Paired replacements in an antibody Fv against a Piroplasmida cold shock protein

The target is a putative cold shock protein from Piroplasmida, possibly a single domain of it: MTRLNGVCKWFNNKKGYGFITLENGEDVFVHQSEIYADGFRSLHENEKVELEVIMDNNRKKAIHVTGPNGTHVTGTNSHYGRNDNDKFNDGYNRY

Starting Fv, numbered sequentially along each chain: VH: QVQLQESGPGLVKPSETLSLTCTVSGGSINSYEFLWTWIRQSPGKGLEWIGHITALGITAYNPSLKSRLTISIDTSKTQFSLKLSSVTAADTAIYYCVRDDNLLDQYIWGQGTMVTVSS VL: DIQMTQSPSSLSASVGDRVTITCQASQDIDFELNWYQQKPGKAPKLLIYDASNLQTGVPSRFSGSGSGTDFTFTISSLQPEDIATYFCQHSTFDFWAFGGGTKVEIK

Predicted structure:
């Protein structure tokens, strides 16, 4: 898998998804579960990221989304949740 | 001015495939911020989310329906569609298509279409 | 799997009464809960988003409050046109969850 550079186009914190614009101008879907964060998994608009792209049912999706050099993303600190695994249950995990 | 209209057969036989189309008028279907959504409503289960699709074809489905469900989008026809295979009486409901606007916290609902699953 | 438990399932009140409906989420959903009104034969209409924000064009007699798991919807002075079923709802990219609904009638 090739690491690519991109910039967050937008990310919806409530729904946990958004889009990253790659260097070639292509937009790719990102889900919060693929974000490497210290805490709440999110991205802020125009945040620089590194990622890989997979094909899932003939659609491109971002995976392994990090900040530059494999760091944690910056994201948004807009919620009361801390960086720990918290009280979310079964199949719905934002942290 | 954006309007959504469901269309398809009102009666489907058990074991067959339910197929519905939502036609979008008065606006574009190409924008990334919309989730093009199917929701149904029945006396037994109330409102139930079926699934949705983005303009890029990325889907999410209700796990209880996922094995029988396909949602598709055709941006050239400004339409998105639902196919639910192997239907039973439990699939009898009013089916709504909905535009979920991720930026404005706004929803546009179709009128709904009644689908009855009966011999 | 987030479940929304809404109560009561139905109520009867007089014009001018204060009406209160509650919704409880099985997990902490912060403030990310919507309230809908559905009149017979019509699609649901969004009234309140993110627990307390009134949608454009919705009368000020409607309000919402709460965060975490416990949410309240209030009609401060019930009007004849408010006869409807009311629903709470939460959604993410992965799912939508609805409350069971509350049918409001005039006695």

Nothing here is measured; all structures and effects on binding are predictions.

Heavy-chain Ile58→Ala + Asn102→Thr brings a large decline in predicted affinity from the starting Fv, which remains the template (the best design so far). In CDR-H2, Ile58 packs against target Phe29, Arg59 and Lys61, whereas alanine only grazes target His31. In CDR-H3, threonine keeps contact with target Lys15 but loses the asparagine's hydrogen bonding to target Asn12 and packing on Tyr17. The pose shifts, and either loss could be responsible.

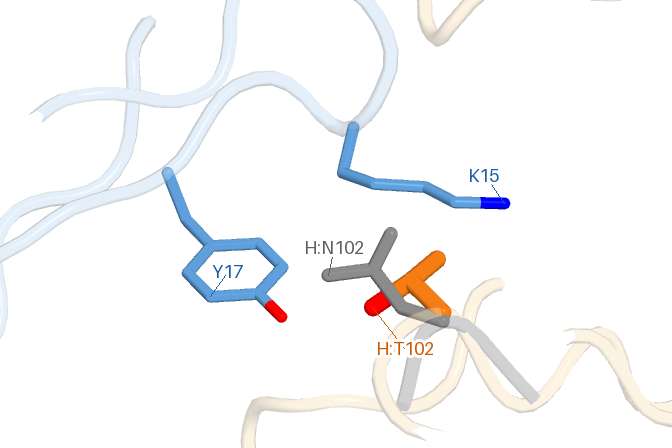
Heavy-chain Asn102→Thr near target Lys15 and Tyr17, with the old binder laid onto the new pose (old side chain gray, new orange, target residues blue). Only one of the repeated predictions is pictured each time, with dashes for its possible hydrogen bonds; only those that persist from model to model count as bonds in the text.

The mutant heavy-chain Tyr32→Asn + Leu56→Asn gives a predicted affinity gain and becomes the template. Both asparagines, in CDR-H1 and CDR-H2 respectively, stay against target Phe19. Position 32 gives up target Lys9 and Asp27, and position 56 its backbone hydrogen bond to target Arg59. Elsewhere, light-chain Asp30 gains packing on target Tyr80, while light-chain Ser91 loses its hydrogen bond to target Lys15. These changes, mostly losses, do not readily explain the gain.

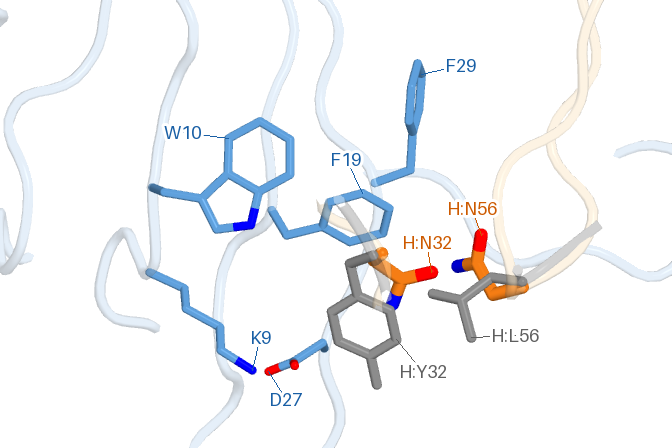
Heavy-chain Tyr32→Asn + Leu56→Asn with target Lys9, Trp10, Phe19, Asp27 and Phe29.

With light-chain Phe93→Ile + Asp94→Tyr, predicted affinity falls sharply. In the template's CDR-L3, Phe93 lies against target Tyr17 and Phe29 and shares a main-chain hydrogen bond with target Lys15, while Asp94 hydrogen-bonds to target His31. The mutant cannot be placed reliably, so a need for the aromatic ring or the small acidic side chain is only an inference.

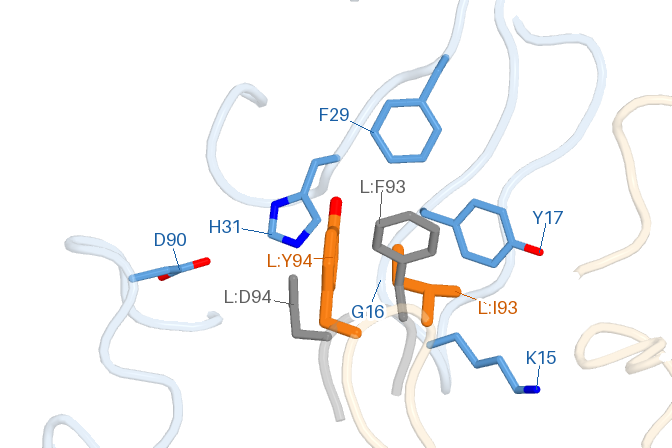
Light-chain Phe93→Ile + Asp94→Tyr, laid onto the earlier pose, near target Lys15, Tyr17, Phe29 and His31.

The heavy-chain Thr54→Tyr + Tyr107→Ala mutant is dropped, as it is predicted to bind far worse. Thr54 in CDR-H2 rests on target Phe19, and Tyr107 in CDR-H3 has no steady target contact. No dependable complex emerges. A tyrosine may crowd position 54, or removing the ring at 107 may deprive the loop of support.

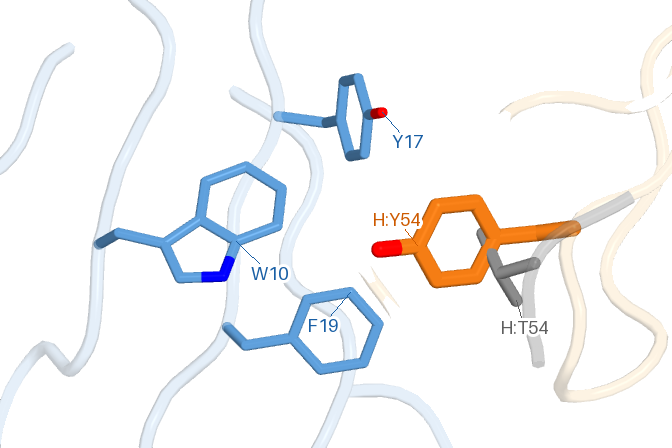
Heavy-chain Thr54→Tyr with target Trp10, Tyr17 and Phe19.

If heavy-chain Asn32→Tyr + light-chain Asp94→His is introduced, modelled binding is severely impaired. The restored tyrosine regains target Asp27, and the histidine still hydrogen-bonds to target His31. The pose moves, however, and target Lys15 exchanges its packing with light-chain Thr92 for packing with heavy-chain Leu35. The local contacts do not account for so large a loss.

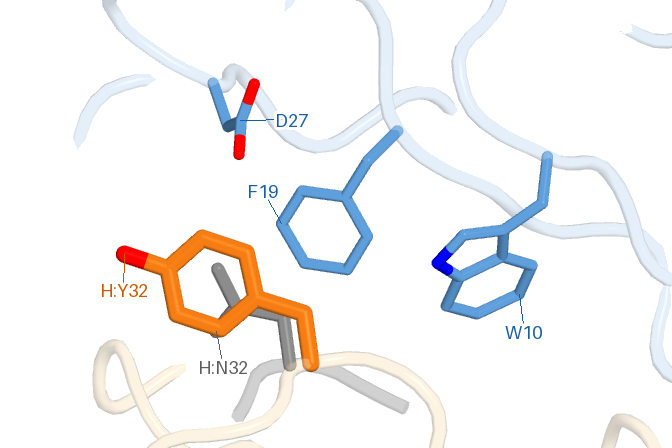
Heavy-chain Asn32→Tyr with target Trp10, Phe19 and Asp27.

For heavy-chain Glu33→Pro + Asn56→Lys, the affinity prediction is a decline from the template. Proline in CDR-H1 packs on target Trp10, which the glutamate only brushed. Lysine keeps target Phe19 and adds a backbone hydrogen bond to target Arg59. Heavy-chain Leu35 and light-chain Ser91 engage target Lys15, but light-chain Asp30 leaves target Tyr80. Loop strain from proline, or a positive charge near target Arg59, may outweigh the added contacts.

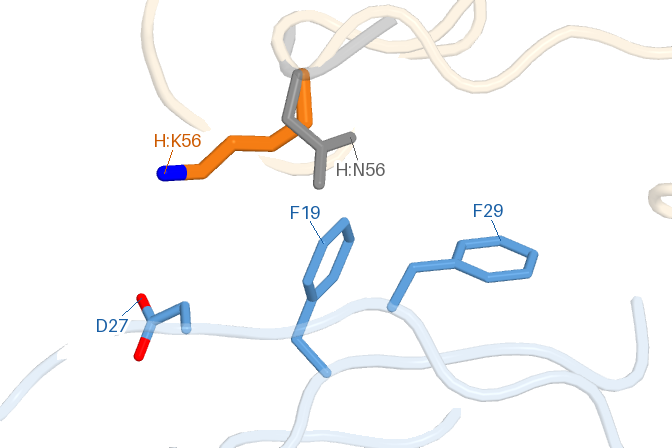
Heavy-chain Asn56→Lys with target Phe19, Asp27 and Phe29.

The mutant heavy-chain Asn32→Ser + light-chain Asp50→Gly shows a predicted affinity loss. Serine retains target Phe19 and adds a hydrogen bond to target Trp10. Glycine in CDR-L2, however, removes the aspartate's packing and salt bridge with target Lys14. The missing charge pair is the likelier cause, although it is not tested alone.

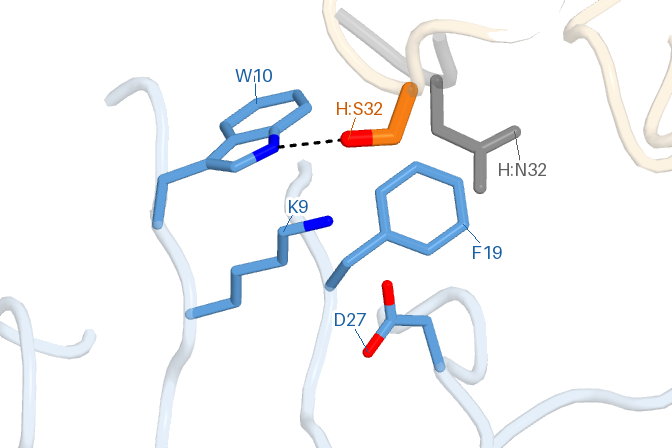
Heavy-chain Asn32→Ser with target Lys9, Trp10, Phe19 and Asp27.

With heavy-chain Asn32→Pro + Asn56→Leu, computed affinity falls. Both residues still touch target Phe19, and leucine recovers the backbone hydrogen bond to target Arg59. Heavy-chain Leu35 and light-chain Ser91 also pick up target Lys15. The contacts leave the loss unexplained, but nonpolar side chains beside this aromatic residue are evidently no guarantee of improvement.

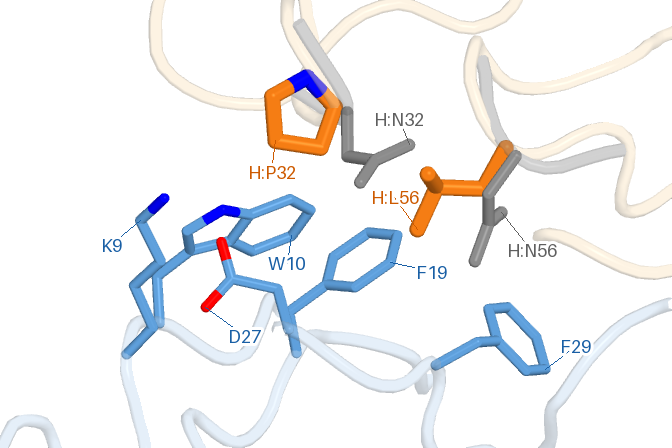
Heavy-chain Asn32→Pro + Asn56→Leu with target Lys9, Trp10, Phe19, Asp27 and Phe29.

The light-chain Ser91→Ala + Thr92→Leu mutant is set aside, with much weaker binding expected. In CDR-L3, position 91 remains at the fringe of target Lys14 and Lys15, and leucine fails to reproduce the threonine's packing on Lys15. Light-chain Phe93 gains packing on that lysine, but light-chain Asp94 loses target His31, which suggests a disturbance spreading along the loop.

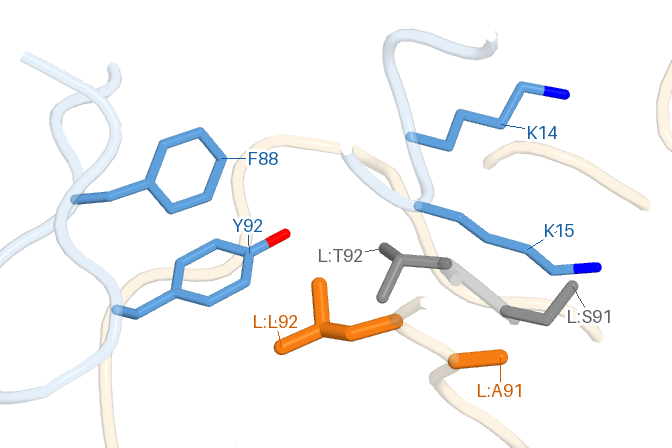
Light-chain Ser91→Ala + Thr92→Leu with target Lys14, Lys15, Phe88 and Tyr92.

If heavy-chain Asn32→His + Gly57→Leu is introduced, predicted binding is impaired. Histidine reaches target Asp27 as well as Phe19, and leucine in CDR-H2 packs against target Arg59, which the glycine hardly met. Meanwhile heavy-chain Asn102 loses a hydrogen bond to target Asn12, a cost in another loop that may exceed the value of the new packing.

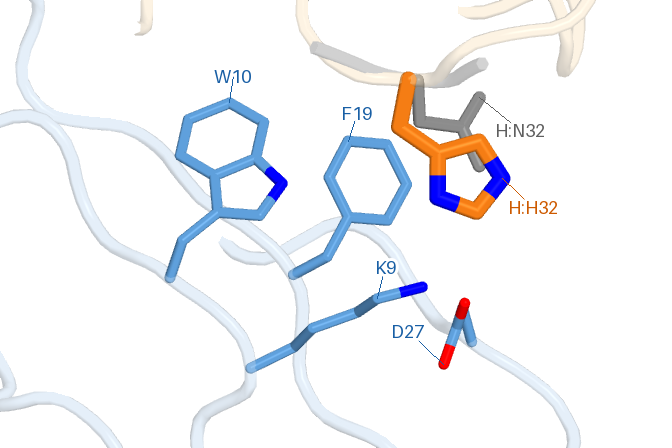
Heavy-chain Asn32→His with target Lys9, Trp10, Phe19 and Asp27.

Relative to the template, light-chain Glu32→Gln + Asp94→Ser weakens the modelled association. In CDR-L1, glutamine stays against target Tyr80 but lacks the glutamate's hydrogen bond to it and contact with target Lys14. Serine scarcely reaches target His31, and light-chain Thr92 leaves target Lys15. Both replacements remove negative charge, which plausibly suits this lysine-bearing surface poorly.

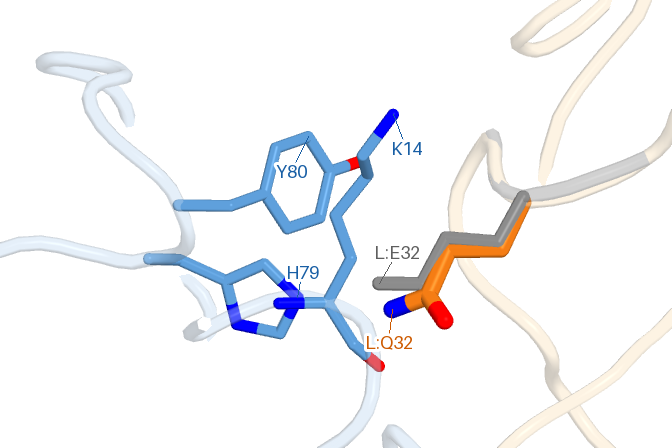
Light-chain Glu32→Gln near target Lys14, His79 and Tyr80, with the old binder laid onto the new pose.

For heavy-chain Gly57→Phe + Asp105→Glu, predicted affinity shows no clear departure from the template, which is retained. Position 57 gains a backbone hydrogen bond to target Arg59, and glutamate in CDR-H3 preserves the salt bridge to target Lys14. Charge may matter more than length at 105, unless the two replacements offset each other.

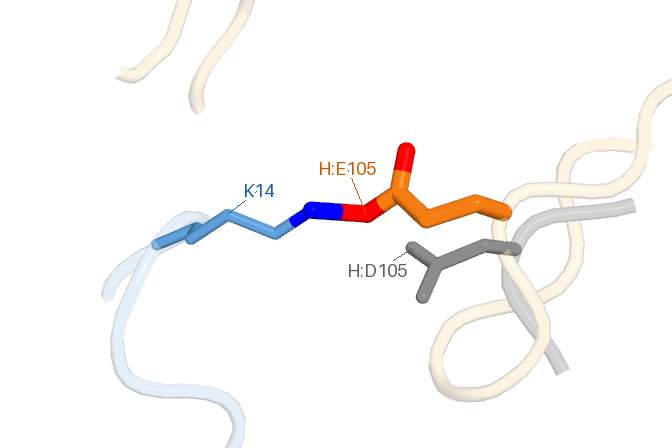
Heavy-chain Asp105→Glu with target Lys14.

The mutant heavy-chain Thr54→Leu + Asn102→Ser yields a predicted affinity gain and becomes the template. Where threonine met only target Phe19, leucine spans target Tyr17, Phe19 and Phe29, as suits an aliphatic side chain on an aromatic patch. Serine keeps the backbone hydrogen bond to target Asn12, gives up the other Asn12 contacts, hydrogen-bonds to target Lys15 and Tyr17, and packs on target Trp10 and Tyr17. Heavy-chain Asp105 now hydrogen-bonds to target Asn12 and heavy-chain Leu35 meets target Lys15, while heavy-chain Asn56 leaves target Phe19. Either replacement, or both, could supply the gain.

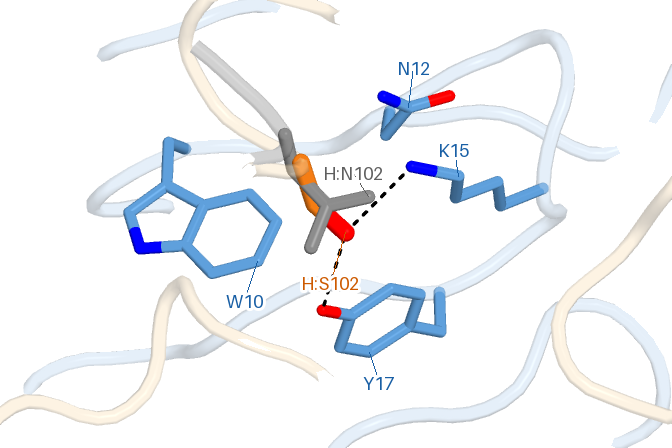
Heavy-chain Asn102→Ser with target Trp10, Asn12, Lys15 and Tyr17.

With heavy-chain Leu35→Asp + Leu54→Pro, predicted affinity falls steeply. In CDR-H1, aspartate trades packing on target Lys15 and Tyr17 for a hydrogen bond to that tyrosine, and proline loses the aromatic patch altogether. The pose shifts: heavy-chain Gly57 gains a backbone hydrogen bond to target Arg59, but light-chain Ile2 leaves target Tyr92, and light-chain Thr92 and Phe93 lose their hold on target Lys15. Hydrophobic cover of the patch probably helps seat both chains.

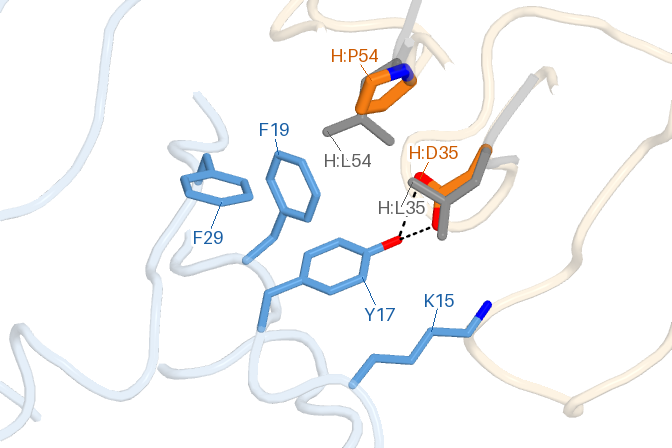
Heavy-chain Leu35→Asp + Leu54→Pro with target Lys15, Tyr17, Phe19 and Phe29.

The heavy-chain Glu33→Trp + light-chain Ser91→Tyr mutant is discarded, being predicted to bind far worse. In the template, Glu33 lies against target Trp10 and Ser91 just reaches target Lys14. Large rings may not fit at one or both sites, but the mutant's placement is too uncertain to show this.

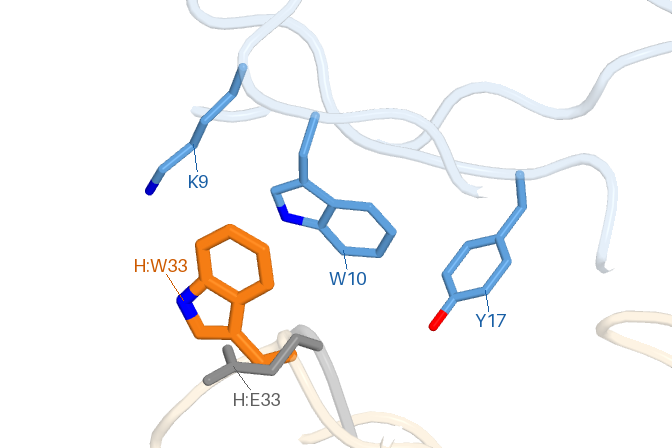
Heavy-chain Glu33→Trp, laid onto the earlier pose, near target Lys9, Trp10 and Tyr17.

If heavy-chain Asn32→Ser + Ile58→Ala is introduced, binding is expected to suffer. Serine preserves the contact with target Phe19, whereas alanine loses target Phe29 and Lys61 and only skims Arg59. Both mutants carrying Ala58 thus lose ground, which suggests that the isoleucine's bulk is useful.

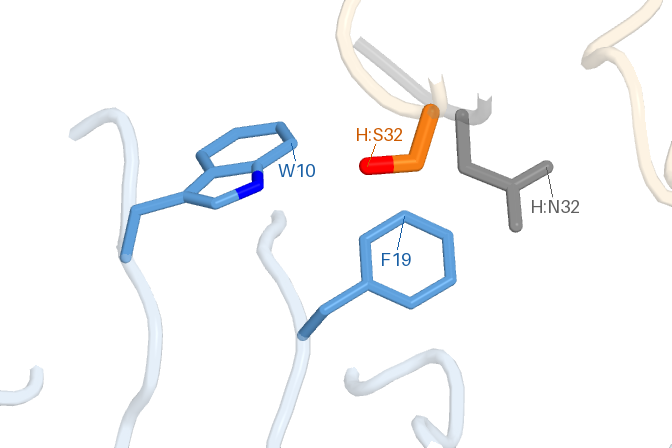
Heavy-chain Asn32→Ser with target Trp10 and Phe19.

Relative to the template, heavy-chain Leu54→Trp + light-chain Asp50→Gln greatly weakens the predicted association. No reliable binding mode is found. Tryptophan, like tyrosine earlier, may be too large for the space over target Tyr17, Phe19 and Phe29, and neutral glutamine cannot form the aspartate's salt bridge with target Lys14.

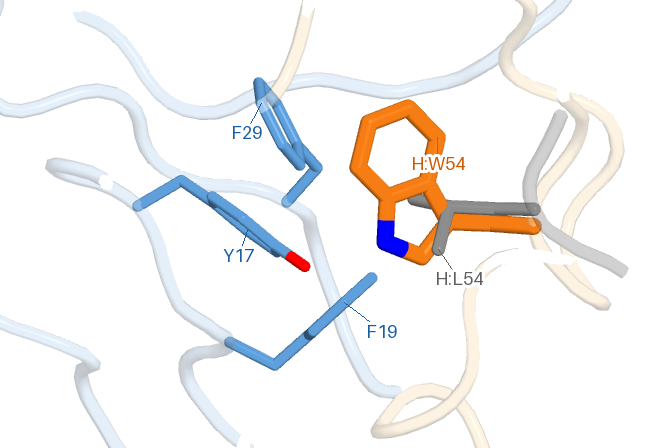
Heavy-chain Leu54→Trp with target Tyr17, Phe19 and Phe29.

The best design carries heavy-chain Tyr32→Asn + Thr54→Leu + Leu56→Asn + Asn102→Ser and an unchanged light chain. Its interface is modelled with confidence, and it is predicted to bind far better than the starting Fv.

Final sequence: VH: QVQLQESGPGLVKPSETLSLTCTVSGGSINSNEFLWTWIRQSPGKGLEWIGHILANGITAYNPSLKSRLTISIDTSKTQFSLKLSSVTAADTAIYYCVRDDSLLDQYIWGQGTMVTVSS VL: DIQMTQSPSSLSASVGDRVTITCQASQDIDFELNWYQQKPGKAPKLLIYDASNLQTGVPSRFSGSGSGTDFTFTISSLQPEDIATYFCQHSTFDFWAFGGGTKVEIK

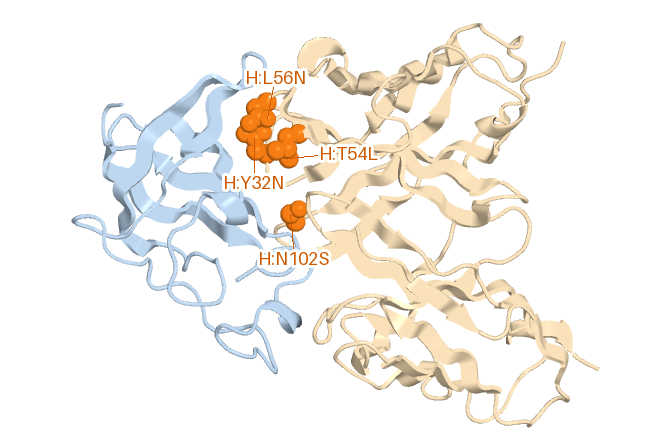
The whole final complex, with the target pale blue, the binder pale orange and side chains that differ from the start as orange spheres.

Because all replacements come in pairs, preferences at single positions are inferences. The predictions favor medium-sized hydrophobic residues on and around target Tyr17, Phe19 and Phe29, namely heavy-chain Leu35, Leu54 and Ile58, joined by the ring of light-chain Phe93. They also favor acidic partners for the target's lysines: light-chain Asp50 and Glu32 and heavy-chain Asp105 (or glutamate) at target Lys14, and heavy-chain Asp100, which is never varied, at target Lys15. Compact polar residues complete the interface, with asparagine at heavy-chain 32 and 56, serine at heavy-chain 102, threonine at light-chain 92, and aspartate at light-chain 94 facing target His31.

The predictions argue against large aromatic side chains at heavy-chain 33 and 54 or light-chain 91, prolines at heavy-chain 32, 33 and 54, trimming heavy-chain Ile58, and removing the light-chain acids at 32, 50 and 94. Extra contacts alone are a poor guide; the favored designs cover the aromatic patch while keeping the charge pairs beside it intact.